Interviewer: How does a binder grip exposed strands where greasy side chains lie among charged ones? That is the problem at this site on a DNA-directed RNA polymerase subunit from leotiomyceta.

The target is: MFFLYNLERRVTLHPSYFGKNMQELVTTRLLQDVEGSCQGNYYIISIMDTFDISPGKILPGNGLAEFTVGYRAVVWRPFKGETVDAIVDSVNPHGFFANAGPLRLFVSEHMIPHHVKYDPNASPPQFTDKEDYRVEPGTHVRVKIVGTRSEVTNMWAIGTVNEDFLGPLS

The starting nanobody, numbered sequentially rather than by an antibody scheme, is: EVQLVESGGGLVQPGRSLTLSCAASGFTVSSNLVGWYRQAPGKQRELVAAILGDKTTIADSVKGRFTISRDNAKNSIYLQMNSLRPEDTALYYCAARMKANPFLKYWGQGTQVTVSS

Computed backbone of the complex, before any changes:
Amino acid sequence: MFFLYNLERRVTLHPSYFGKNMQELVTTRLLQDVEGSCQGNYYIISIMDTFDISPGKILPGNGLAEFTVGYRAVVWRPFKGETVDAIVDSVNPHGFFANAGPLRLFVSEHMIPHHVKYDPNASPPQFTDKEDYRVEPGTHVRVKIVGTRSEVTNMWAIGTVNEDFLGPLS
Amino acid sequence: EVQLVESGGGLVQPGRSLTLSCAASGFTVSSNLVGWYRQAPGKQRELVAAILGDKTTIADSVKGRFTISRDNAKNSIYLQMNSLRPEDTALYYCAARMKANPFLKYWGQGTQVTVSS
């Protein structure tokens, strides 16, 4: 789910970059530092604008200038019951792992349709119904989020493909 | 397939208005993040405006002059640009992110807006 947040970050620049374009340089550095990053329970997707850029403070020890920057960002939070498109990373008898960009998901075998079976003898090993349904490394899948866990800089999810319109994308 | 097709760009005098249109196919604009970006010569692409569900957002640099809107029946978004200035000269892009794949951005081809006497 997308949100608009007001956020703040400390940004450092080398003094050799000082000039008329300071706001542009601070914005560029901010974007490099935070775009796509996990902030515990949300991801920063896009920076809308910046405001309230502090005066630069020279840091002792390394000589960089530090700025405190306010900014507005479009953010994304994964919620239980939402669907995400992911790429399968690995498959084993207990289920499969997939990545939705930086978000890692696990789908248990119990969350796969009953008629789809693990085939250890396929190359590579996969979940399949021996027809059009196939889950192997590299498969694009639609996964419904069942639960999430947040750490300081990471999120994890568990999901299901055992509903209509979920699973491998054709 | 996801497609975004912009139209409505052109050459205009300072102080005039333009409306940009973006027709979307392969997804519904009401259910996803959609917006406008612009890229001036020698600059990086910047977000101008976006729609988040029923909420709109406008970059401070164009606040009070630009308005974003959505027509769900036509599956389209619009950028109303009023009181145009030479610094608004840029290639304007429609962009989208799917709620199900928020880290993948889709782009239109862009429409040129030139503000000059």

Designer: It has to cover the nonpolar surface while satisfying nearby polar groups. All structures and binding effects here come from computation, not measurement.

Interviewer: In the binder's CDR3, M98 grazes target F2, while F103 rests against target Y43, I45, W76 and A100 through P102. Should I expect M98->V + F103->V to boost binding?

Designer: No, expect a steep decline. No reliable pose emerges, so contacts cannot explain it.

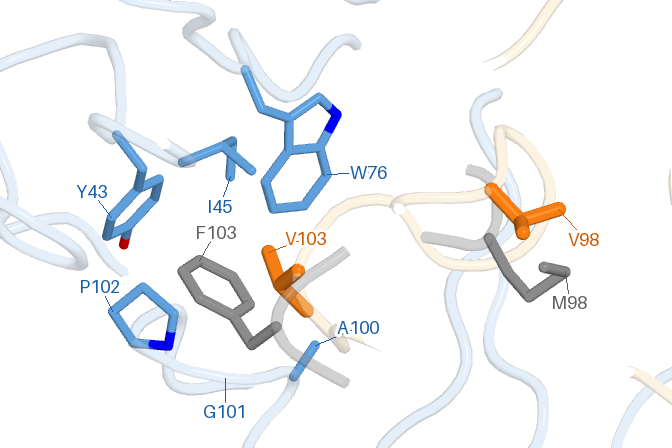
F103->V + M98->V near target Y43, I45 and W76, with old side chains gray, new ones orange and target residues blue. The close-ups each come from a single predicted structure, whose polar contacts are dashed; a bond that most other predictions lack is treated as absent in the text.

Interviewer: Binder L33 touches target F2, and K105 skims target S46. Is L33->V + F103->L + K105->R, replacing that same ring, expected to increase affinity?

Designer: No, a large decrease is expected. The binder's placement is again uncertain, as is the cause.

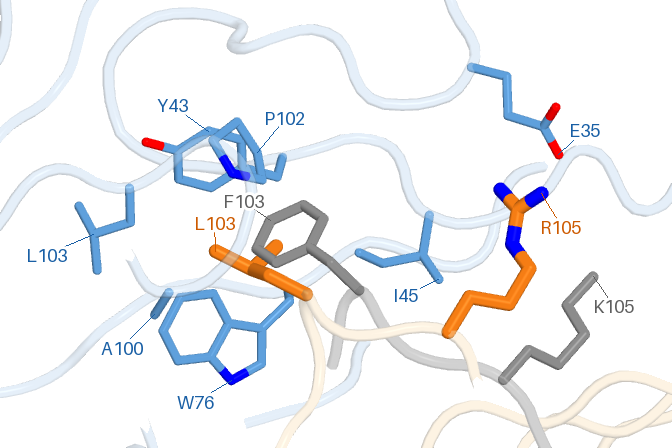
F103->L + K105->R near target E35, Y43, I45 and W76.

Interviewer: Binder L52 meets target F2, and R97 meets target I45. Does L52->G + R97->K compromise binding?

Designer: Yes, severely, in the prediction. Glycine may leave target F2 less covered, but there is no dependable pose to check.

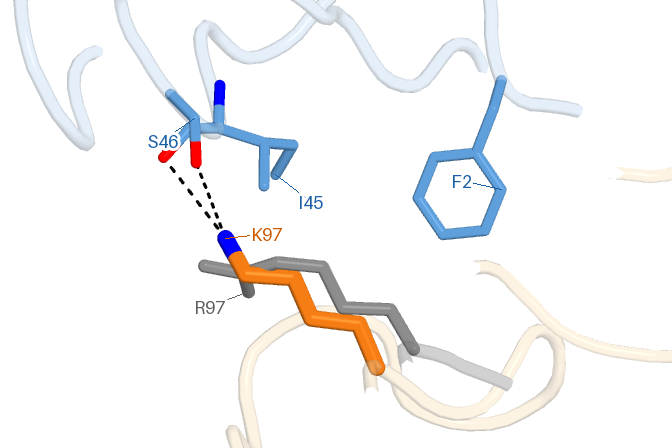
R97->K near target F2, I45 and S46.

Interviewer: Binder A59 brushes target M48 and R72. How would you classify A59->H + R97->E, which also replaces the arginine against target I45?

Designer: Detrimental, as modelled. H59 contacts target D49 and hydrogen-bonds to the M48 backbone, while E97 lies against target F2. These new contacts don't explain the decline.

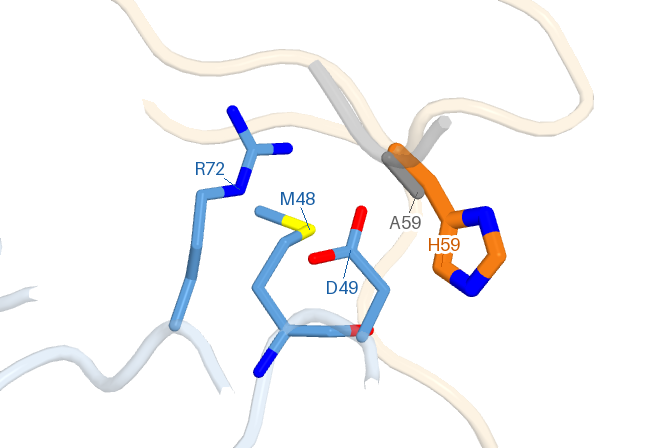
A59->H near target M48, D49 and R72.

Interviewer: Binder L33 sits on target F2, and T57 on target L4 and M48. Should I worry that L33->V + T57->W might wreck binding?

Designer: No, predicted binding improves, making this the running best. V33 still touches target F2, while W57 lies across target M48 and D49, hydrogen-bonding to the latter. Tryptophan's broad ring and polar NH plausibly suit this mixed surface, though neither substitution is tested alone.

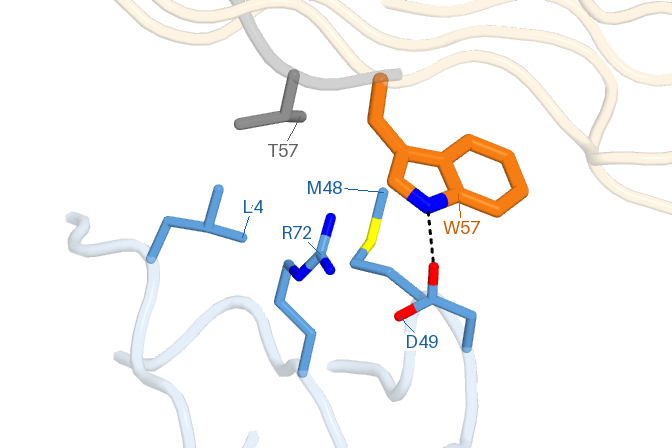
T57->W near target L4, M48, D49 and R72.

Interviewer: Binder K55 leans on target L4, and binder A100 pairs backbones with target D85. Should I expect a boost from K55->I + A100->H?

Designer: No, expect about the same binding, so neither is kept. H100 retains the backbone bond and adds packing against target D85, while I55 hardly reaches target L4. A gain and a loss may cancel.

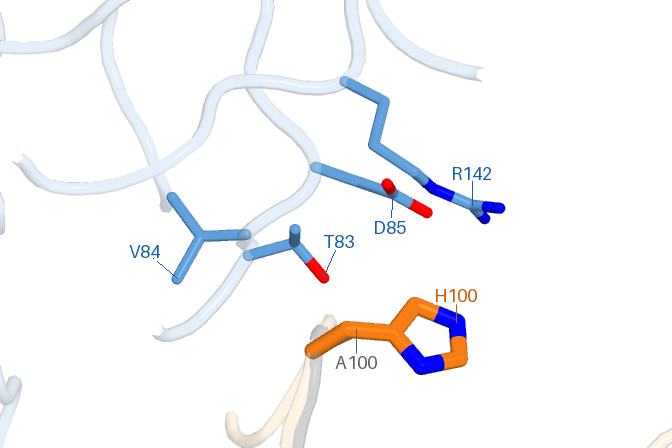
A100->H near target T83, V84, D85 and R142.

Interviewer: Binder L52 now covers target F2 and F3, and N101 touches target D85. Is L52->F + N101->S expected to raise affinity?

Designer: No, a decrease is expected. F52 keeps the same partners, S101 has no lasting contact, and binder R97 leaves target F2. The larger ring apparently fails to repay those losses.

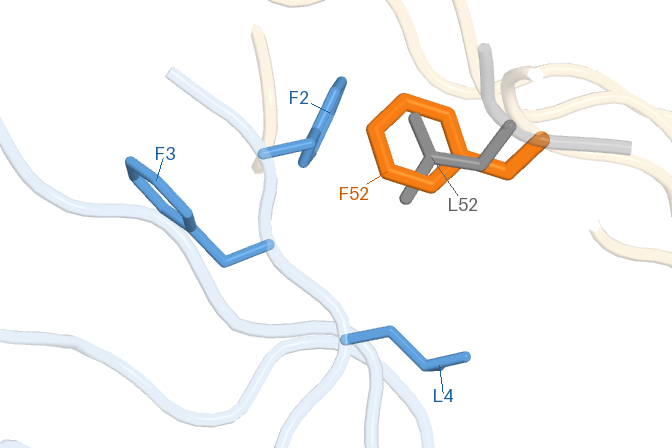
L52->F near target F2, F3 and L4.

Interviewer: Binder N32 grazes target F2, and K55 rests on target L4. Does N32->H + K55->D compromise binding relative to the running best?

Designer: Yes, it is predicted to. D55 still meets target L4, but H32 finds no stable partner and binder W57 loses target D49. Added negative charge may be unwelcome on a face bearing that aspartate.

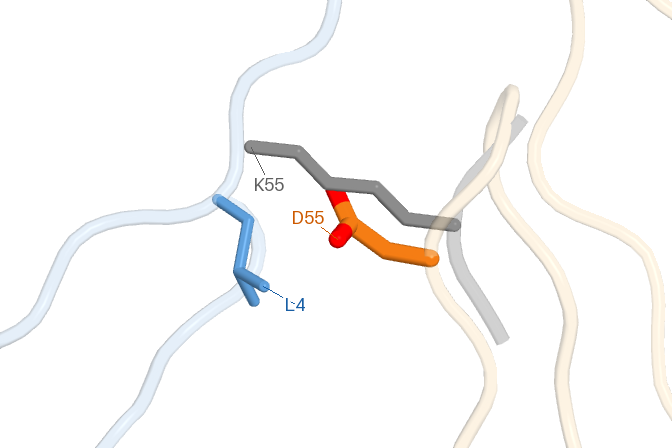
K55->D near target L4.

Interviewer: Binder V33 and L52 both contact target F2, with L52 also reaching target F3. Is V33->L + L52->T enhancing, neutral or detrimental?

Designer: Enhancing, by prediction, and it becomes the running best. The restored L33 holds target F2, which T52 only brushes. The binder shifts: Y37 hydrogen-bonds to target S46, K55 to the target F2 backbone, and K43 forms a salt bridge with target E24, although W57 releases target D49. A smaller residue at 52 may permit this reseating.

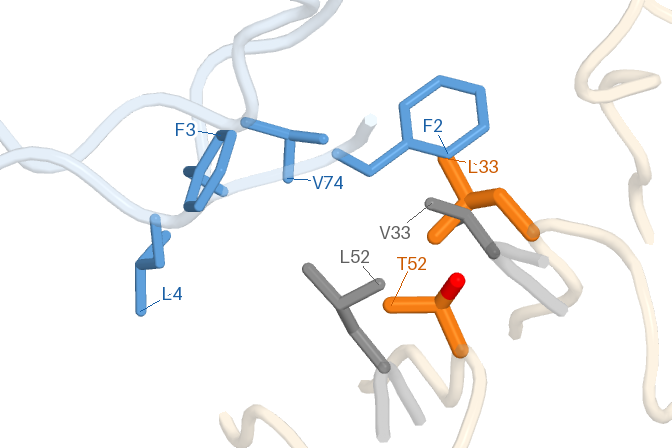
V33->L + L52->T near target F2, F3, L4 and V74.

Interviewer: Binder I58 bonds through its backbone to target R72, and binder P102 nestles against target F2 and W76. Should I expect I58->E + P102->W to help?

Designer: No, expect a decline. W102 reaches widely, including target Y43, I45 and V84, but E58 disengages and the pose shifts, breaking the polar links just gained. Extra nonpolar contact seems not to compensate.

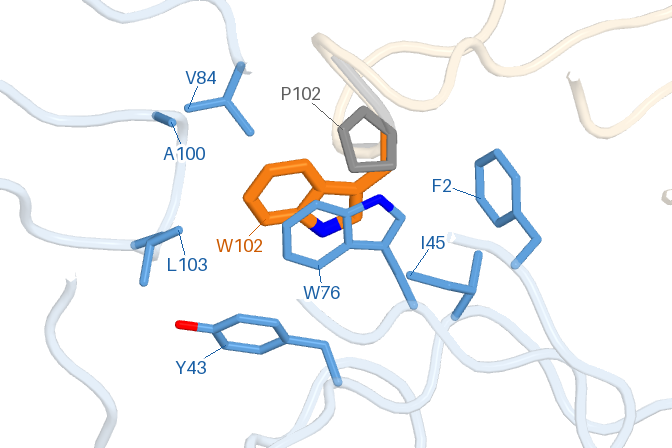
P102->W near target F2, Y43, I45, W76 and V84.

Interviewer: Binder R97 lies along target I45 and bonds to its backbone. Is R97->L + P102->I, also replacing the proline on target F2 and W76, expected to increase affinity?

Designer: No, a large drop is expected. L97 keeps the packing without the bond, and I102 touches target W76 and P102 but not F2. Losing proline's rigidity could loosen the loop.

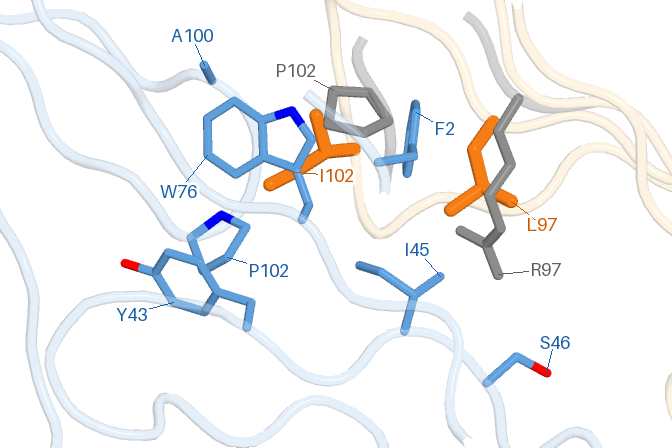
P102->I + R97->L near target F2, I45, W76 and P102.

Interviewer: Binder W57 now spans target F2, F3, L4, M48 and V74, while R97 holds target I45. Does W57->L + R97->Q compromise binding?

Designer: Yes, computed binding weakens. L57 retains only target L4 and M48, and Q97 makes just glancing contacts. Reduced coverage of the nonpolar strands is a likely contributor.

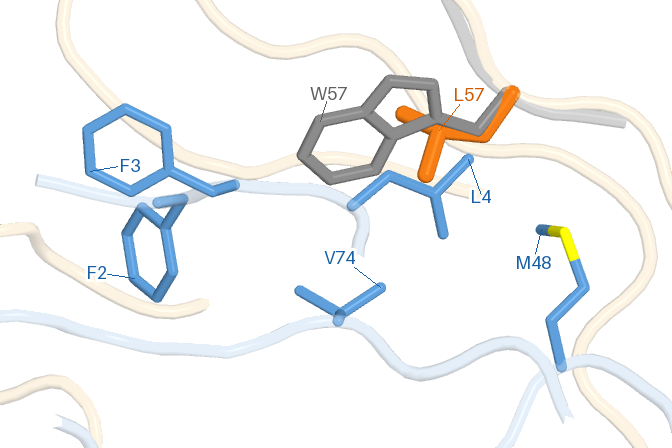
W57->L near target F2, F3, L4, M48 and V74.

Interviewer: Binder A50 skims target M48, M98 skims target F2, and F103 occupies the patch around target Y43 and W76. How would you classify A50->M + M98->W + F103->L?

Designer: Strongly detrimental, as modelled. M50 reaches target V74, W98 finds no consistent partner, and L103 keeps only target P102. Either the added bulk or the lost packing could be responsible.

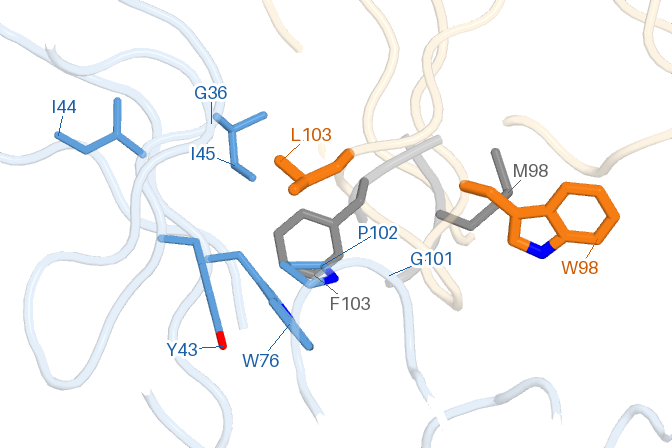
F103->L + M98->W near target Y43, I45, W76 and P102.

Interviewer: R97->K + P102->I alters the binder's contacts with target I45, F2 and W76. Should I be worried?

Designer: Yes, binding is predicted to worsen greatly. Both new residues keep their packing partners, but K97 lacks the backbone bond and binder F103 leaves target I45. Both variants containing I102 fare badly, which suggests, without proving, that the proline matters.

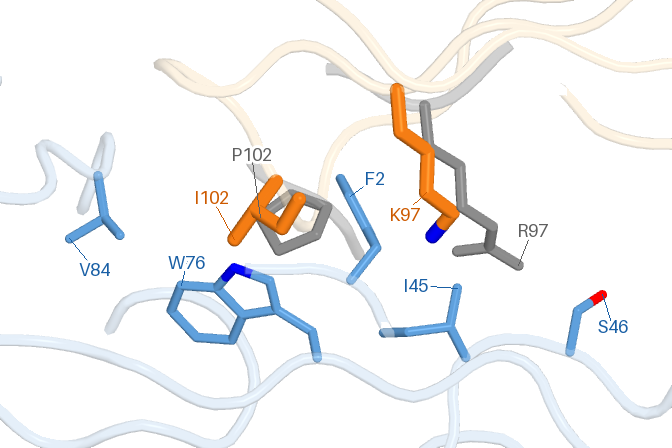
P102->I + R97->K near target F2, I45 and W76.

Interviewer: Binder W57 covers the patch around target M48, and F103 the one around target W76. Should I expect W57->T + F103->G to boost binding?

Designer: No, expect a decline. T57 touches target M48 and hydrogen-bonds to target R72, while G103 scarcely meets target G101. Removing both rings probably uncovers too much nonpolar surface.

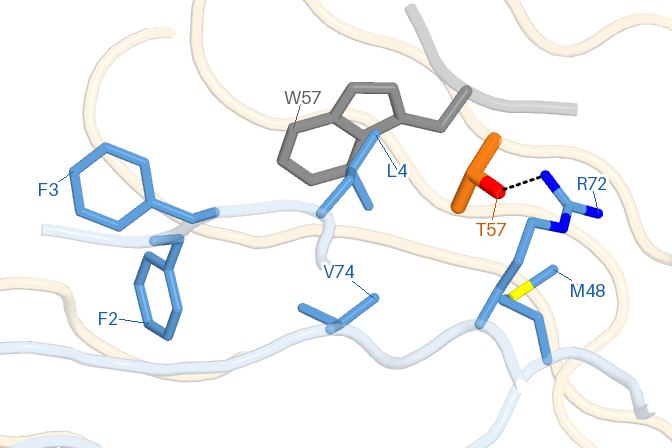
W57->T near target F2, L4, M48, R72 and V74.

Interviewer: Binder R97 bonds to target I45, binder A100 to target D85, and F103 still lies against target W76 and its neighbors. Is R97->I + A100->R + F103->G expected to increase affinity?

Designer: Yes, an increase is expected, and this becomes the running best. I97 contacts target F2 and I45. R100 keeps the backbone bond, hydrogen-bonds to target T83, and stretches along target V84, D85 and R142, despite the last one's like charge. G103 makes little contact. Gains at 97 and 100 may outweigh the missing ring, or glycine may help the loop settle; the credit cannot be divided.

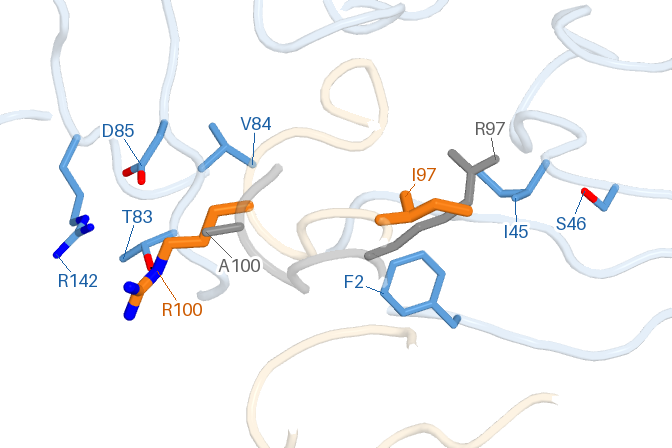
A100->R + R97->I near target F2, I45, T83, D85 and R142.

Interviewer: Binder T52 now rests on target F2, and R100 lines the strand at target T83. Does T52->W + R100->V compromise binding?

Designer: Yes, badly, according to the prediction. The binder adopts another pose, with W52 reaching target F2 and W76, among others, and V100 out of steady contact. Bulk at 52, a lost grip at 100, or both may displace it.

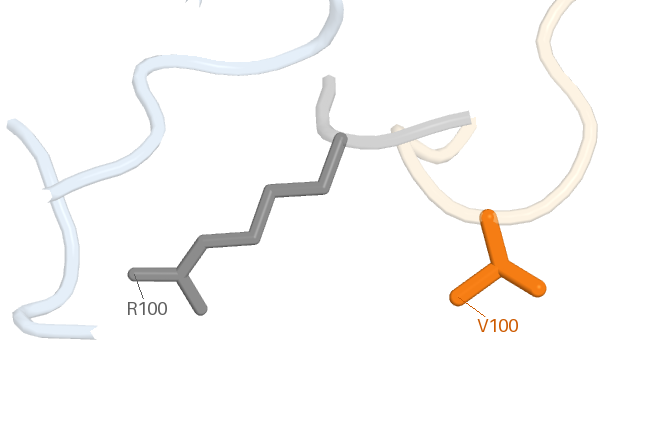
R100->V with the old binder laid onto the new pose and no target residue close enough to draw.

Interviewer: Binder K99 touches target F2 and bonds through its backbone to target W76, while R100 pairs with target D85. How would you classify K99->R + R100->G?

Designer: Strongly detrimental, as computed. In a different pose, R99 hydrogen-bonds to target N99 but approaches the target's positive R104, and G100 has no stable contact. The loop seems to lose its anchorage.

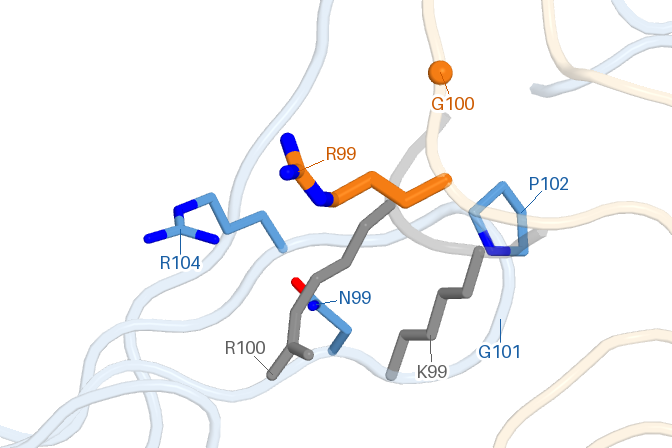
K99->R + R100->G near target N99, G101, P102 and R104, with the old binder laid onto the new pose.

Interviewer: Which design comes out best overall?

Designer: The one carrying L52->T + T57->W + R97->I + A100->R + F103->G. It is predicted to bind far better than the start, with a confidently modelled interface.

Its sequence is: EVQLVESGGGLVQPGRSLTLSCAASGFTVSSNLVGWYRQAPGKQRELVAAITGDKTWIADSVKGRFTISRDNAKNSIYLQMNSLRPEDTALYYCAAIMKRNPGLKYWGQGTQVTVSS

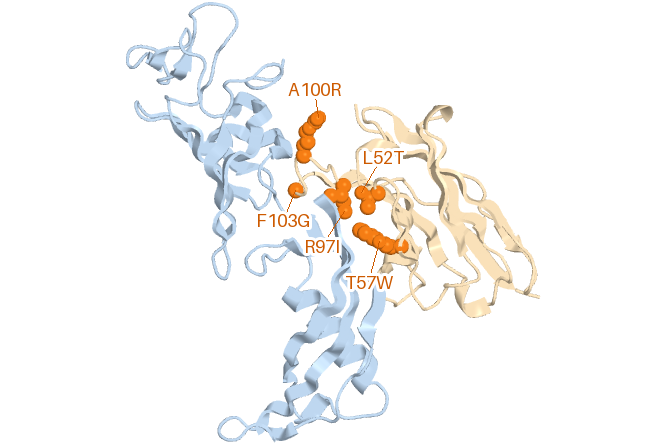
The final complex, target pale blue and binder pale orange, with side chains that differ from the start as orange spheres.

Interviewer: So what does this target want from a binder?

Designer: The predictions favor nonpolar cover over target F2, I45, M48 and V74, supplied by a broad tryptophan at binder position 57, leucine at 33 and isoleucine at 97, alongside a compact threonine at 52. In CDR3 they favor proline at 102 and a long arginine at 100, with its backbone paired to target D85. The framework contributes too, with Y37 bonding to target S46 and D60 forming a salt bridge with target R72.

They disfavor variants that shrink binder W57, put glycine or an aromatic ring at 52, replace the proline, or cut R100 down to valine or glycine, although each of those substitutions comes with others. The ring at 103 is dispensable in suitable company, and extra contacts do not reliably help when they disturb the polar bonds that seat the binder.